The target was a YdhG-like domain-containing protein from Sphingomonadales.

Target sequence: MAQGNKTVATGEAVEDMLSRIEPPERQADARVLAALMARLSGEPATMWGPAIVGFGRYHYRYDSGREGDSLRIGFASRKAELVLYLAGLDDADMTALGKHRRGKGCLYVKRLRDIDMAALERLIIKSLAHMDEAYPR

Starting nanobody, numbered sequentially rather than by an antibody scheme: QVQLQESGGGLVQAGGSLRLSCAASERTVFFIVMGWYRQAPGKEREFVATIEHIGLPEYADSVKGRFTISRDNAKNTVYLQMNSLKPEDTAVYYCAARELGRRSSTDYWGQGTQVTVSS

Here is the predicted structure of the unmutated complex.
Amino acid sequence: MAQGNKTVATGEAVEDMLSRIEPPERQADARVLAALMARLSGEPATMWGPAIVGFGRYHYRYDSGREGDSLRIGFASRKAELVLYLAGLDDADMTALGKHRRGKGCLYVKRLRDIDMAALERLIIKSLAHMDEAYPR
Amino acid sequence: QVQLQESGGGLVQAGGSLRLSCAASERTVFFIVMGWYRQAPGKEREFVATIEHIGLPEYADSVKGRFTISRDNAKNTVYLQMNSLKPEDTAVYYCAARELGRRSSTDYWGQGTQVTVSS
């Protein structure tokens, strides 16, 4: 069965992807993120494409009739940093976080030790609430 | 209010390349998906490529391998690199985006940019 593009969930095991992350300290950070996001979302970790771990799912549709699913929150381990997919955050929430960069719907963090984990927890909770408002379960 | 601004269209010979850009006028708006559609004279608008905010792309079969879509979430901008262009790629190319949490099925659209590929 065709799954469309790589934005849909795959059958690839999350553990297989996590075990390939280098260096070991970034792998440890990724494992902490996975556990935290699973706990706060109440959702199991699921692979989206070869490198993205997602928690929860929502459906979208274009006027053209094209449609798809995406993760509610998630992360990826990129070459130099972790990318956290967290929508619905404002600039005021970031003042307590620590060292990071922002993009639309995401945060870039080199190491979890560079940030305040209680602040990160609050950001994840806020993003989940935003997603529940936008796409009720 | 959000407006999408396309650039990079033009006239090119077959086999050539063009790079289209589309920037959102409001940088605080989060788009879950951005993409490109095209419409040739007398034809319906057709899908070309999309890219989700998590960076995973999708392509129409007719452009796969020749076109590359990419996205810069920090700049709220989407790009379409068009290589090995053919006369049948001639069309008006429209940028499109969907905002997170919109109840309406209406997408945001740019005004379009003309791409003309001469043989």
């Amino acid at each position: 069965m065709a799954q469309g593009n790589k934005t849909v969930a795959t059958g690839e095991a999350v553990e297989d992807m996590l075990s390939r992350i280098e260096p070991p300290e970034r792998q440890a950070d990724a494992r902490v993120l996975a556990a935290l996001m699973a706990r706060l979302s109440g959702e199991p970790a699921t692979m989206w494409g070869p490198a993205i771990v997602g928690f929860g799912r929502y459906h979208y549709r274009y006027d053209s009739g094209r449609e798809g699913d995406s993760l509610r929150i998630g992360f990826a381990s990129r070459k130099a940093e972790l990318v956290l997919y967290l929508a619905g955050l404002d600039d005021a929430d970031m003042t307590a976080l620590g060292k990071h960069r922002r993009g639309k719907g995401c945060l870039y963090v080199k190491r979890l030790r560079d940030i305040d984990m209680a602040a990160l927890e609050r950001l994840i909770i806020k993003s989940l609430a935003h997603m529940d408002e936008a796409y009720p379960r | 209010q959000v407006q999408l601004q396309e650039s990079g269209g033009g006239l090119v010979q077959a086999g050539g390349s063009l790079r289209l850009s589309c920037a959102a006028s409001e940088r605080t708006v989060f788009f879950i998906v951005m993409g490109w559609y095209r419409q040739a004279p007398g034809k319906e608008r057709e899908f070309v490529a999309t890219i989700e905010h998590i960076g995973l792309p999708e392509y129409a079969d007719s452009v796969k391998g020749r076109f590359t879509i990419s996205r810069d979430n920090a700049k709220n901008t989407v790009y379409l690199q068009m290589n090995s262009l053919k006369p049948e790629d001639t069309a008006v190319y429209y940028c499109a985006a969907r905002e997170l949490g919109r109840r309406s099925s209406t997408d945001y659209w740019g005004q379009g940019t003309q791409v003309t590929v001469s043989s």

Every structure and every effect on binding here came from a computer model's assessment of the interface, not from measurement.

## Phe30His/Glu58Pro

On this prediction, Phe30His/Glu58Pro would make binding much weaker. In the starting nanobody, Phe30 in CDR1 rested against the target's Ala87, Lys104 and Gly105, while Glu58 in CDR2 touched target Asn5 and formed a salt bridge with target Arg66.

The mutant could not be placed reliably on the target. A more polar ring, a lost charge or proline's backbone constraint could each have contributed. The starting design remained the parent sequence.

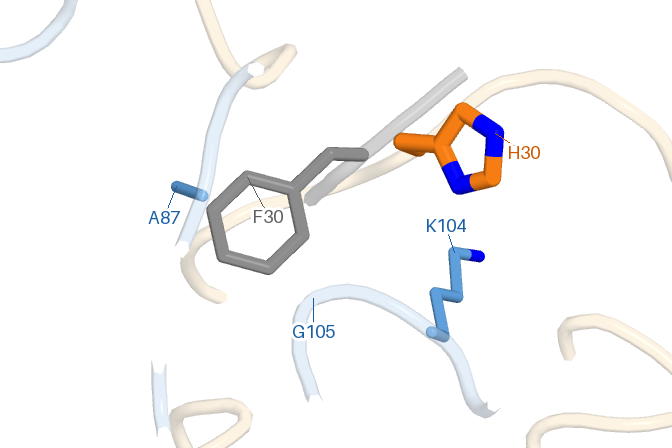
Phe30His beside target Ala87, Lys104 and Gly105, with the old side chain in gray, the new one in orange and target residues in blue. In every panel, a dashed line is a polar contact in that particular model; a bond that most other predictions lack is treated as absent in the text.

## Ser104Thr

Introducing Ser104Thr into CDR3 left the predicted affinity essentially unchanged. Neither serine nor threonine held a lasting contact with the target, so the extra methyl group probably had little to act on. Binder Gly101 lost its backbone hydrogen bond to target Tyr135, and the mutation was not kept.

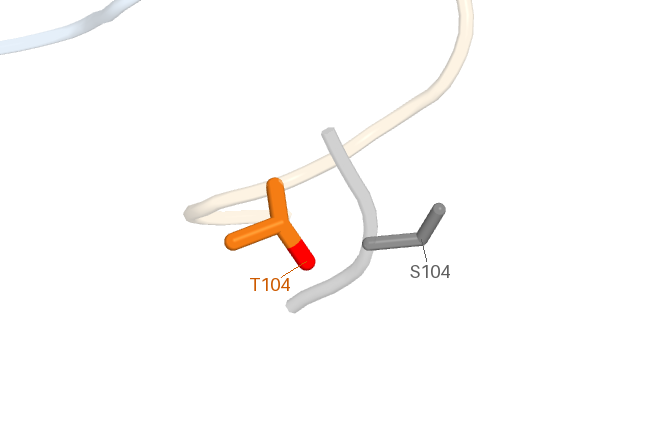
Ser104Thr, with no target residue near enough to be drawn.

## His53Ile

His53Ile, in CDR2, came out as a computed loss in affinity. The histidine had only grazed the target's Tyr58, Ser70, Tyr85 and Gly105, yet the mutant had no dependable binding orientation. Such light contacts did not explain the loss, though the branched isoleucine may have suited the loop less well than a flat ring. His53 stayed.

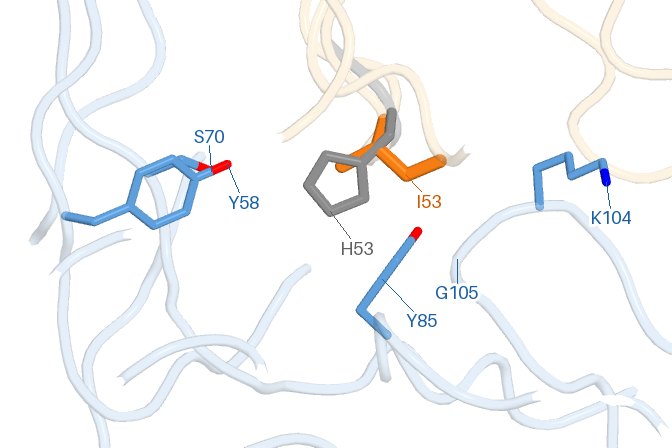
His53Ile near target Tyr58, Ser70, Tyr85 and Gly105.

## Ser105Glu

Modelled with the target, the Ser105Glu mutant seemed no different as a binder. This CDR3 serine had hydrogen-bonded to target Asp63, whereas glutamate only brushed target Arg61, Tyr62 and Asp63. The bond was apparently dispensable, and the parent sequence stood.

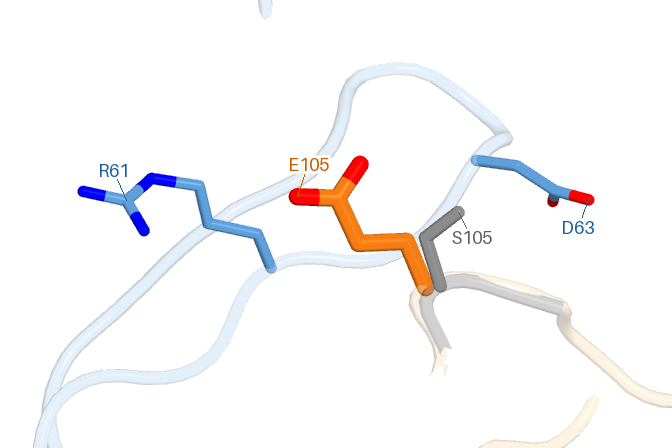
Ser105Glu beside target Arg61 and Asp63.

## His53Tyr/Asp107Ala

His53Tyr/Asp107Ala was expected to leave the complex about as stable as before. The larger ring in CDR2 settled against target Tyr85 and Gly105. In CDR3, Asp107 had lain against target Tyr62 and hydrogen-bonded with target Asp63, despite the two acids' like charges; alanine hardly reached Asp63.

Binder Asn73 gained a hydrogen bond to the backbone of target Lys104, but binder Ile32, Val33 and Glu52 lost their packing against target Tyr60. Gains and losses may have cancelled. Neither mutation was carried forward.

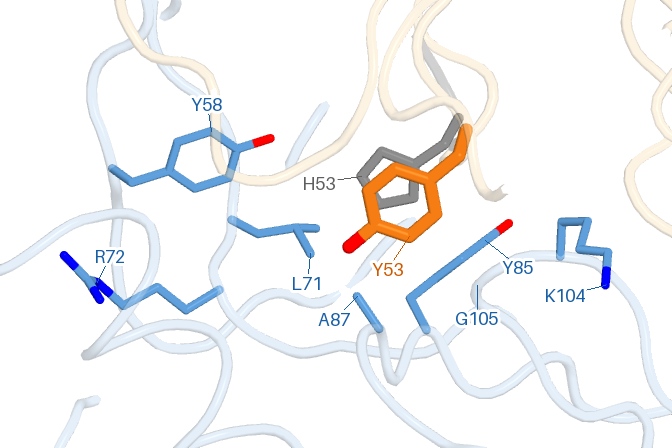
His53Tyr among target residues including Tyr58, Tyr85 and Gly105.

## Leu56Glu

By the model's account, Leu56Glu would make binding weaker. The CDR2 leucine had nestled against target Thr7 and Ile52, while glutamate lay against target Lys6 instead. The nanobody also shifted, rearranging the CDR1 contacts around target Lys104. A charged group was probably a poor replacement on a largely nonpolar patch, and Leu56 was retained.

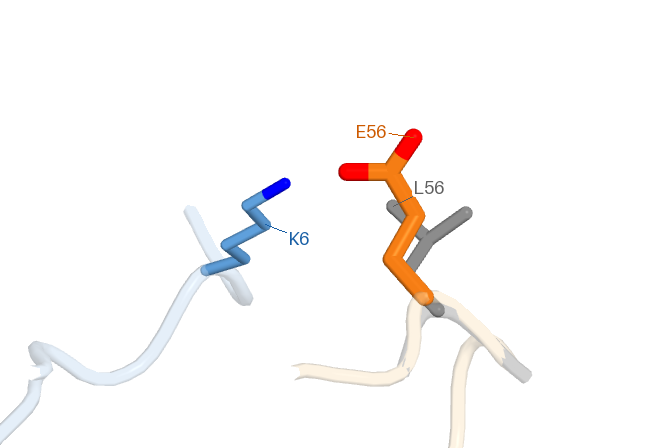
Leu56Glu near target Lys6, with the previous binder superimposed on the new pose.

## Thr50Arg

Putting Thr50Arg into CDR2 left the computed affinity about where it was. Threonine had touched target Tyr62. Arginine reached the backbone of target Glu67 with a hydrogen bond but brought its positive charge close to target Arg66, and binder Ile54 lost its backbone hydrogen bond to target Tyr85. These costs may have offset the new bond, and the mutation was dropped.

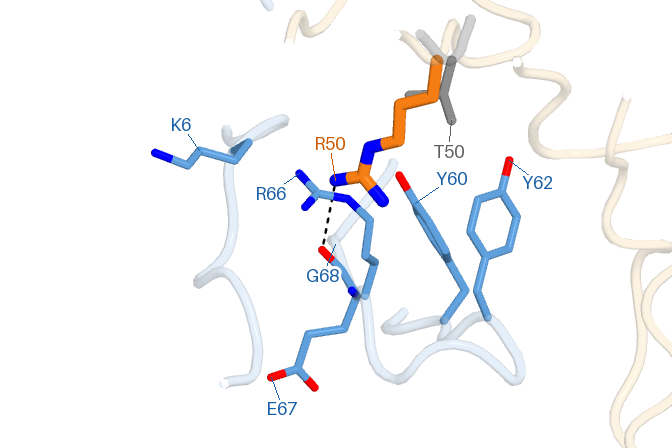
Thr50Arg with nearby target residues including Tyr62, Arg66 and Glu67.

## Arg98Met

Assessed against the target, Arg98Met gave a predicted gain in affinity. The CDR3 arginine had hydrogen-bonded to the backbone of target Arg61 and leaned on target Tyr62. Methionine gave up the bond and kept the ring contact.

Its flexible, nonpolar side chain suits an aromatic surface, and removing a positive charge may also have helped beside a target segment carrying Arg61 and Arg66. This mutant became the parent sequence.

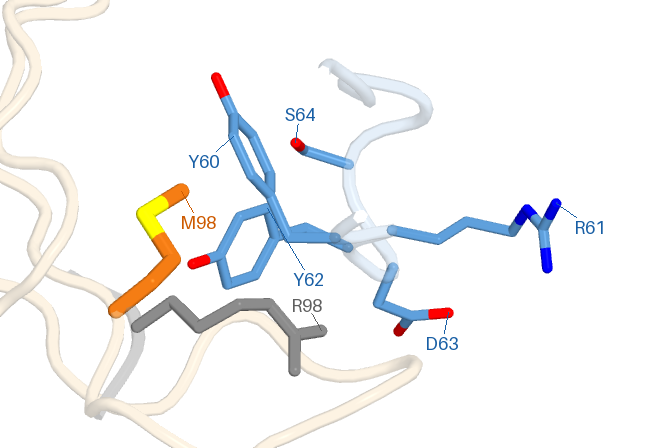
Arg98Met alongside the target segment from Tyr60 to Ser64.

## Thr28Ser/Glu52Gln

In the modelled complex, Thr28Ser/Glu52Gln appeared to be a stronger binder. Position 28 in CDR1 only skimmed target Lys104 with either residue. In CDR2, Glu52 had packed against and hydrogen-bonded to target Tyr60; glutamine kept a hydrogen bond there and added others to target Ser70 and the backbone of target Asp69.

An amide can donate hydrogen bonds as well as accept them, which a carboxylate cannot. That made Gln52 the likelier contributor, though it was never tested alone. Both mutations joined the parent sequence.

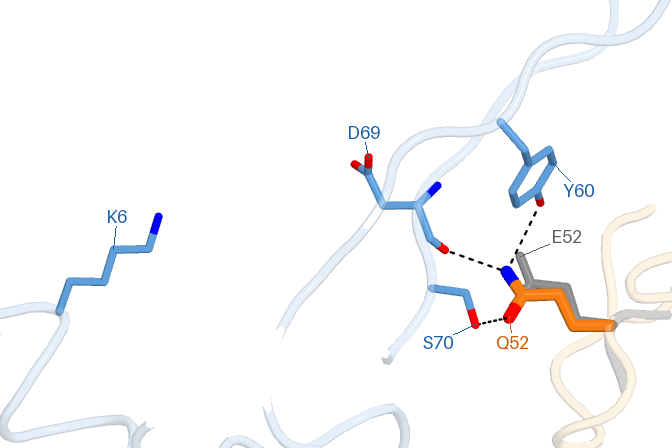
Glu52Gln with target Lys6, Tyr60, Asp69 and Ser70.

## Leu100Pro

Leu100Pro was expected to weaken the complex severely. This CDR3 leucine had covered the target's His130, Met131, Ala134 and Tyr135, at the end of a helix. Proline made only faint contact with Tyr135, and neighbouring binder Gly101 lost its backbone hydrogen bond to that residue. Proline was probably too short to cover the patch and may also have bent the loop. Leu100 stayed.

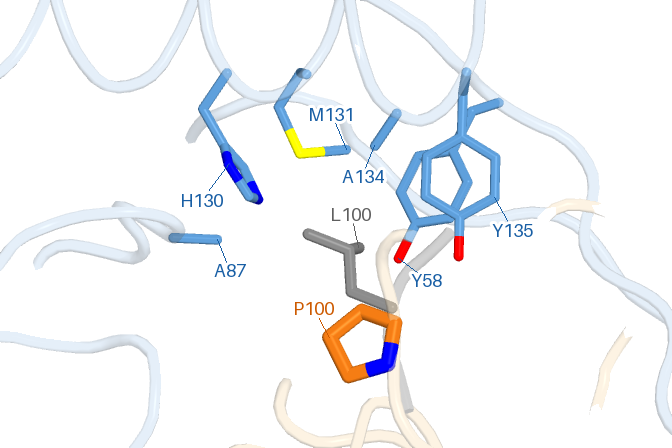
Leu100Pro facing target residues including His130, Met131, Ala134 and Tyr135.

## Gly101Ala

According to the prediction, Gly101Ala would make little difference to binding. The CDR3 glycine's backbone hydrogen bond to target Tyr135 gave way to a light touch on target Ala134. New packing of binder Leu100 on target Tyr58, and of binder Asp107 on target Tyr62, may have compensated. The parent sequence kept its glycine.

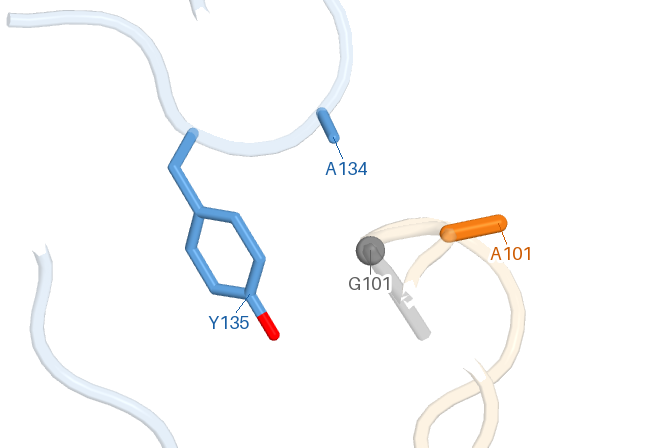
Gly101Ala next to target Ala134 and Tyr135.

## Ser28Thr/Met98Glu/Ser104Thr

Introducing Ser28Thr/Met98Glu/Ser104Thr sharply decreased the predicted affinity. Binder positions 28 and 104 had at most marginal contacts before and after. Glu98 still lay against target Tyr62, and even added contact with target Arg66 and a hydrogen bond to target Ser64.

The contacts alone therefore did not explain the result. One possibility was the cost of stripping water from a carboxylate where methionine had sat, but the three changes could not be separated. None was kept.

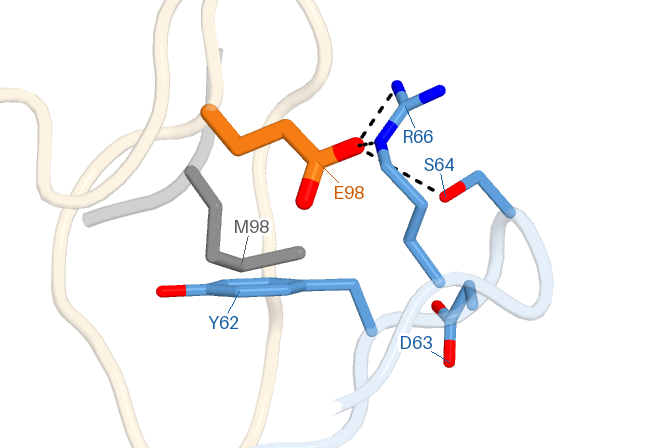
Met98Glu with target Tyr62, Asp63, Ser64 and Arg66.

## Val33His/Ile54Gln

For Val33His/Ile54Gln, the computed result was a large loss in affinity. In CDR1, histidine preserved valine's contacts with target Tyr60 and Tyr62 and added a hydrogen bond to the latter. In CDR2, Ile54 had sat against target Ile52, Leu71 and Tyr85; glutamine lost the first of these, although its backbone bonded to Tyr85.

Other contacts moved too, with binder Ile32 trading target Tyr60 for target Tyr58. Both mutations put polar groups against hydrophobic surfaces, a likely cost that the new hydrogen bonds did not appear to repay. The parent sequence was unchanged.

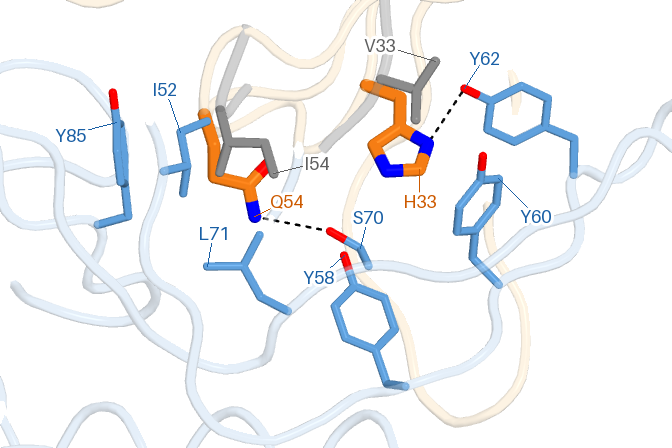
Val33His and Ile54Gln among target residues including Ile52, Tyr60, Tyr62, Leu71 and Tyr85.

## Phe30Ile/Met98Gln/Gly101Leu

Modelled on the target, Phe30Ile/Met98Gln/Gly101Leu looked like a weaker binder. Binder Ile30 and Gln98 touched the same target residues as their predecessors. Leu101 lost glycine's backbone bond to target Tyr135 and lay against target His130, while binder Leu100 came away from both.

The new leucine may have crowded its neighbour, and the more polar residue at 98 may also have mattered. All three mutations were discarded.

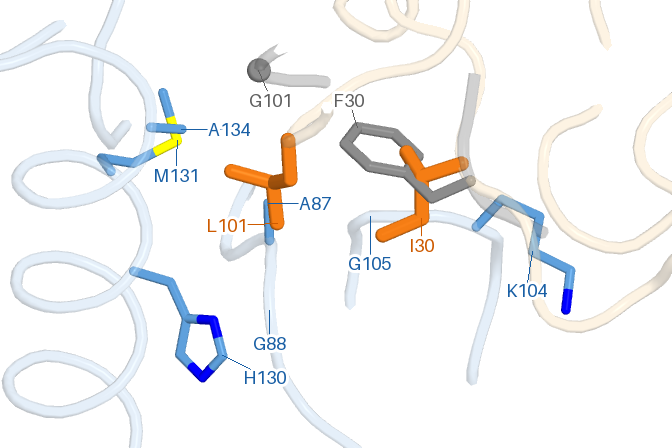
Phe30Ile and Gly101Leu with target residues including Ala87, Lys104, Gly105 and His130.

## Phe30Leu/Ser104Lys/Asp107Thr

Phe30Leu/Ser104Lys/Asp107Thr was expected to strengthen the complex. Leu30 kept phenylalanine's contacts with target Ala87, Lys104 and Gly105, and binder position 104 merely swapped a glancing contact with target Asp63 for one with target Tyr62. In the parent sequence, Asp107 had hydrogen-bonded to the side chain and backbone of target Ser64. Threonine did the same, packed against that serine and added hydrogen bonds to target Asp63.

A neutral hydroxyl plausibly suited this acidic loop better than another carboxylate, though no mutant isolated it. Elsewhere, binder Ile32, Thr50 and Arg102 gained contacts with target Tyr58, Arg66 and Tyr135, respectively, while binder Leu100 left target His130. All three mutations entered the parent sequence.

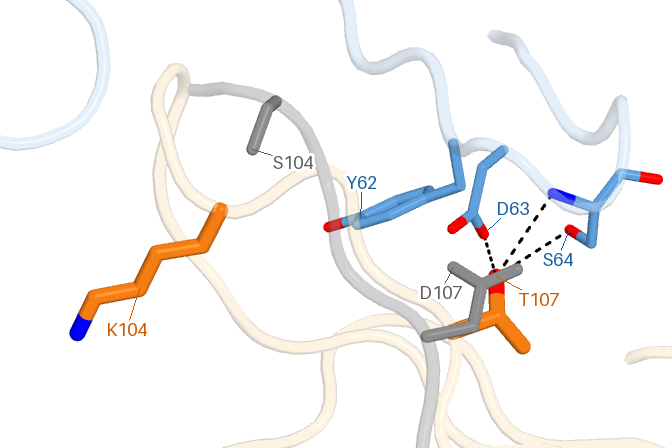
Asp107Thr and Ser104Lys beside target Tyr62, Asp63 and Ser64.

## Glu58Asp/Gly101Leu/Thr107Asp

As predicted, binding would be weaker with Glu58Asp/Gly101Leu/Thr107Asp. The shorter acid at binder position 58 preserved the salt bridge to target Arg66. Leu101 gave up glycine's bond to target Tyr135 and found no stable partner. Asp107 still bonded to target Ser64 and touched target Tyr62, but lost the bonds to target Asp63.

Binder Thr50 and Met98 also came away from target Arg66. The outcome fitted a preference for a small residue at 101 and a neutral one at 107, without proving either. The mutant was set aside.

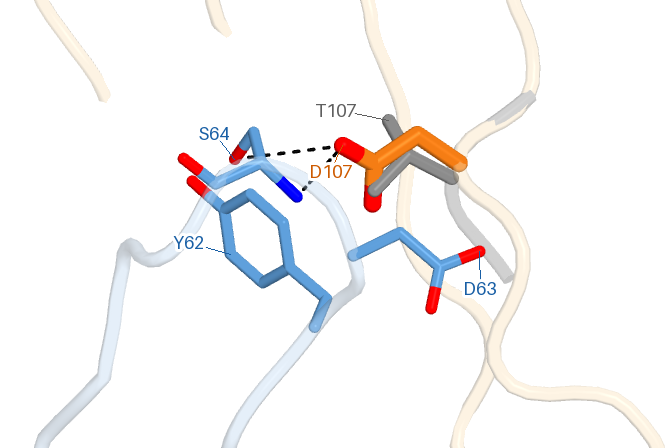
Thr107Asp beside target Tyr62, Asp63 and Ser64.

## What this target wants from a binder

The best design was Thr28Ser/Phe30Leu/Glu52Gln/Arg98Met/Ser104Lys/Asp107Thr, which had a confidently modelled interface and was predicted to bind far better than the starting nanobody.

Final sequence: QVQLQESGGGLVQAGGSLRLSCAASERSVLFIVMGWYRQAPGKEREFVATIQHIGLPEYADSVKGRFTISRDNAKNTVYLQMNSLKPEDTAVYYCAAMELGRRKSTTYWGQGTQVTVSS

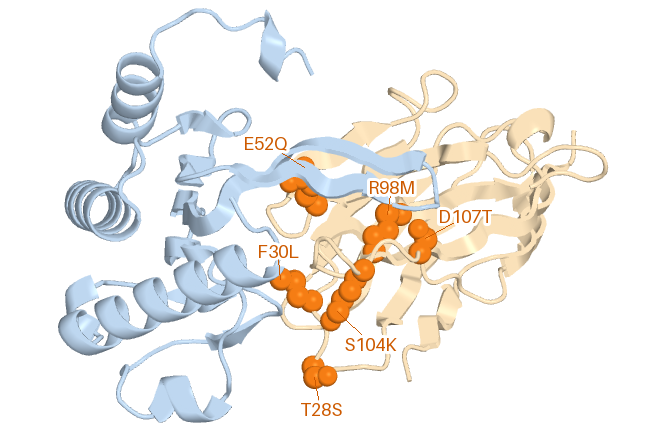
The whole final complex, with the target in pale blue, the binder in pale orange and the side chains that differ from the start as orange spheres.

The predictions favored nonpolar side chains on several target patches. Binder Ile32, Val33 and Met98 together covered target Tyr58, Tyr60 and Tyr62. Binder Ile54 and Leu56 covered target Trp48, Ile52, Leu71 and Tyr85, and binder Leu100 lay against target Met131, Ala134 and Tyr135. Leucine or phenylalanine at binder position 30 fitted beside the target's Lys104 loop, which framework Asn73 and Asn76 also contacted.

Among the polar positions, the favored designs had neutral hydrogen-bonding groups: glutamine at 52 for target Tyr60, Asp69 and Ser70, and threonine at 107 for target Asp63 and Ser64, although both arrived alongside other mutations. They also retained an acid at 58 facing target Arg66, a ring at 53 and a small residue at 101.

The predictions argued against glutamate at binder position 56, isoleucine at 53 and proline at 100. With less certainty, because the mutations came in groups, they also disfavored polar replacements at 33, 54 and 98, leucine at 101, and the pairing of histidine at 30 with proline at 58. Overall, they favored extra hydrogen bonds when the nonpolar side chains carrying the interface stayed nonpolar.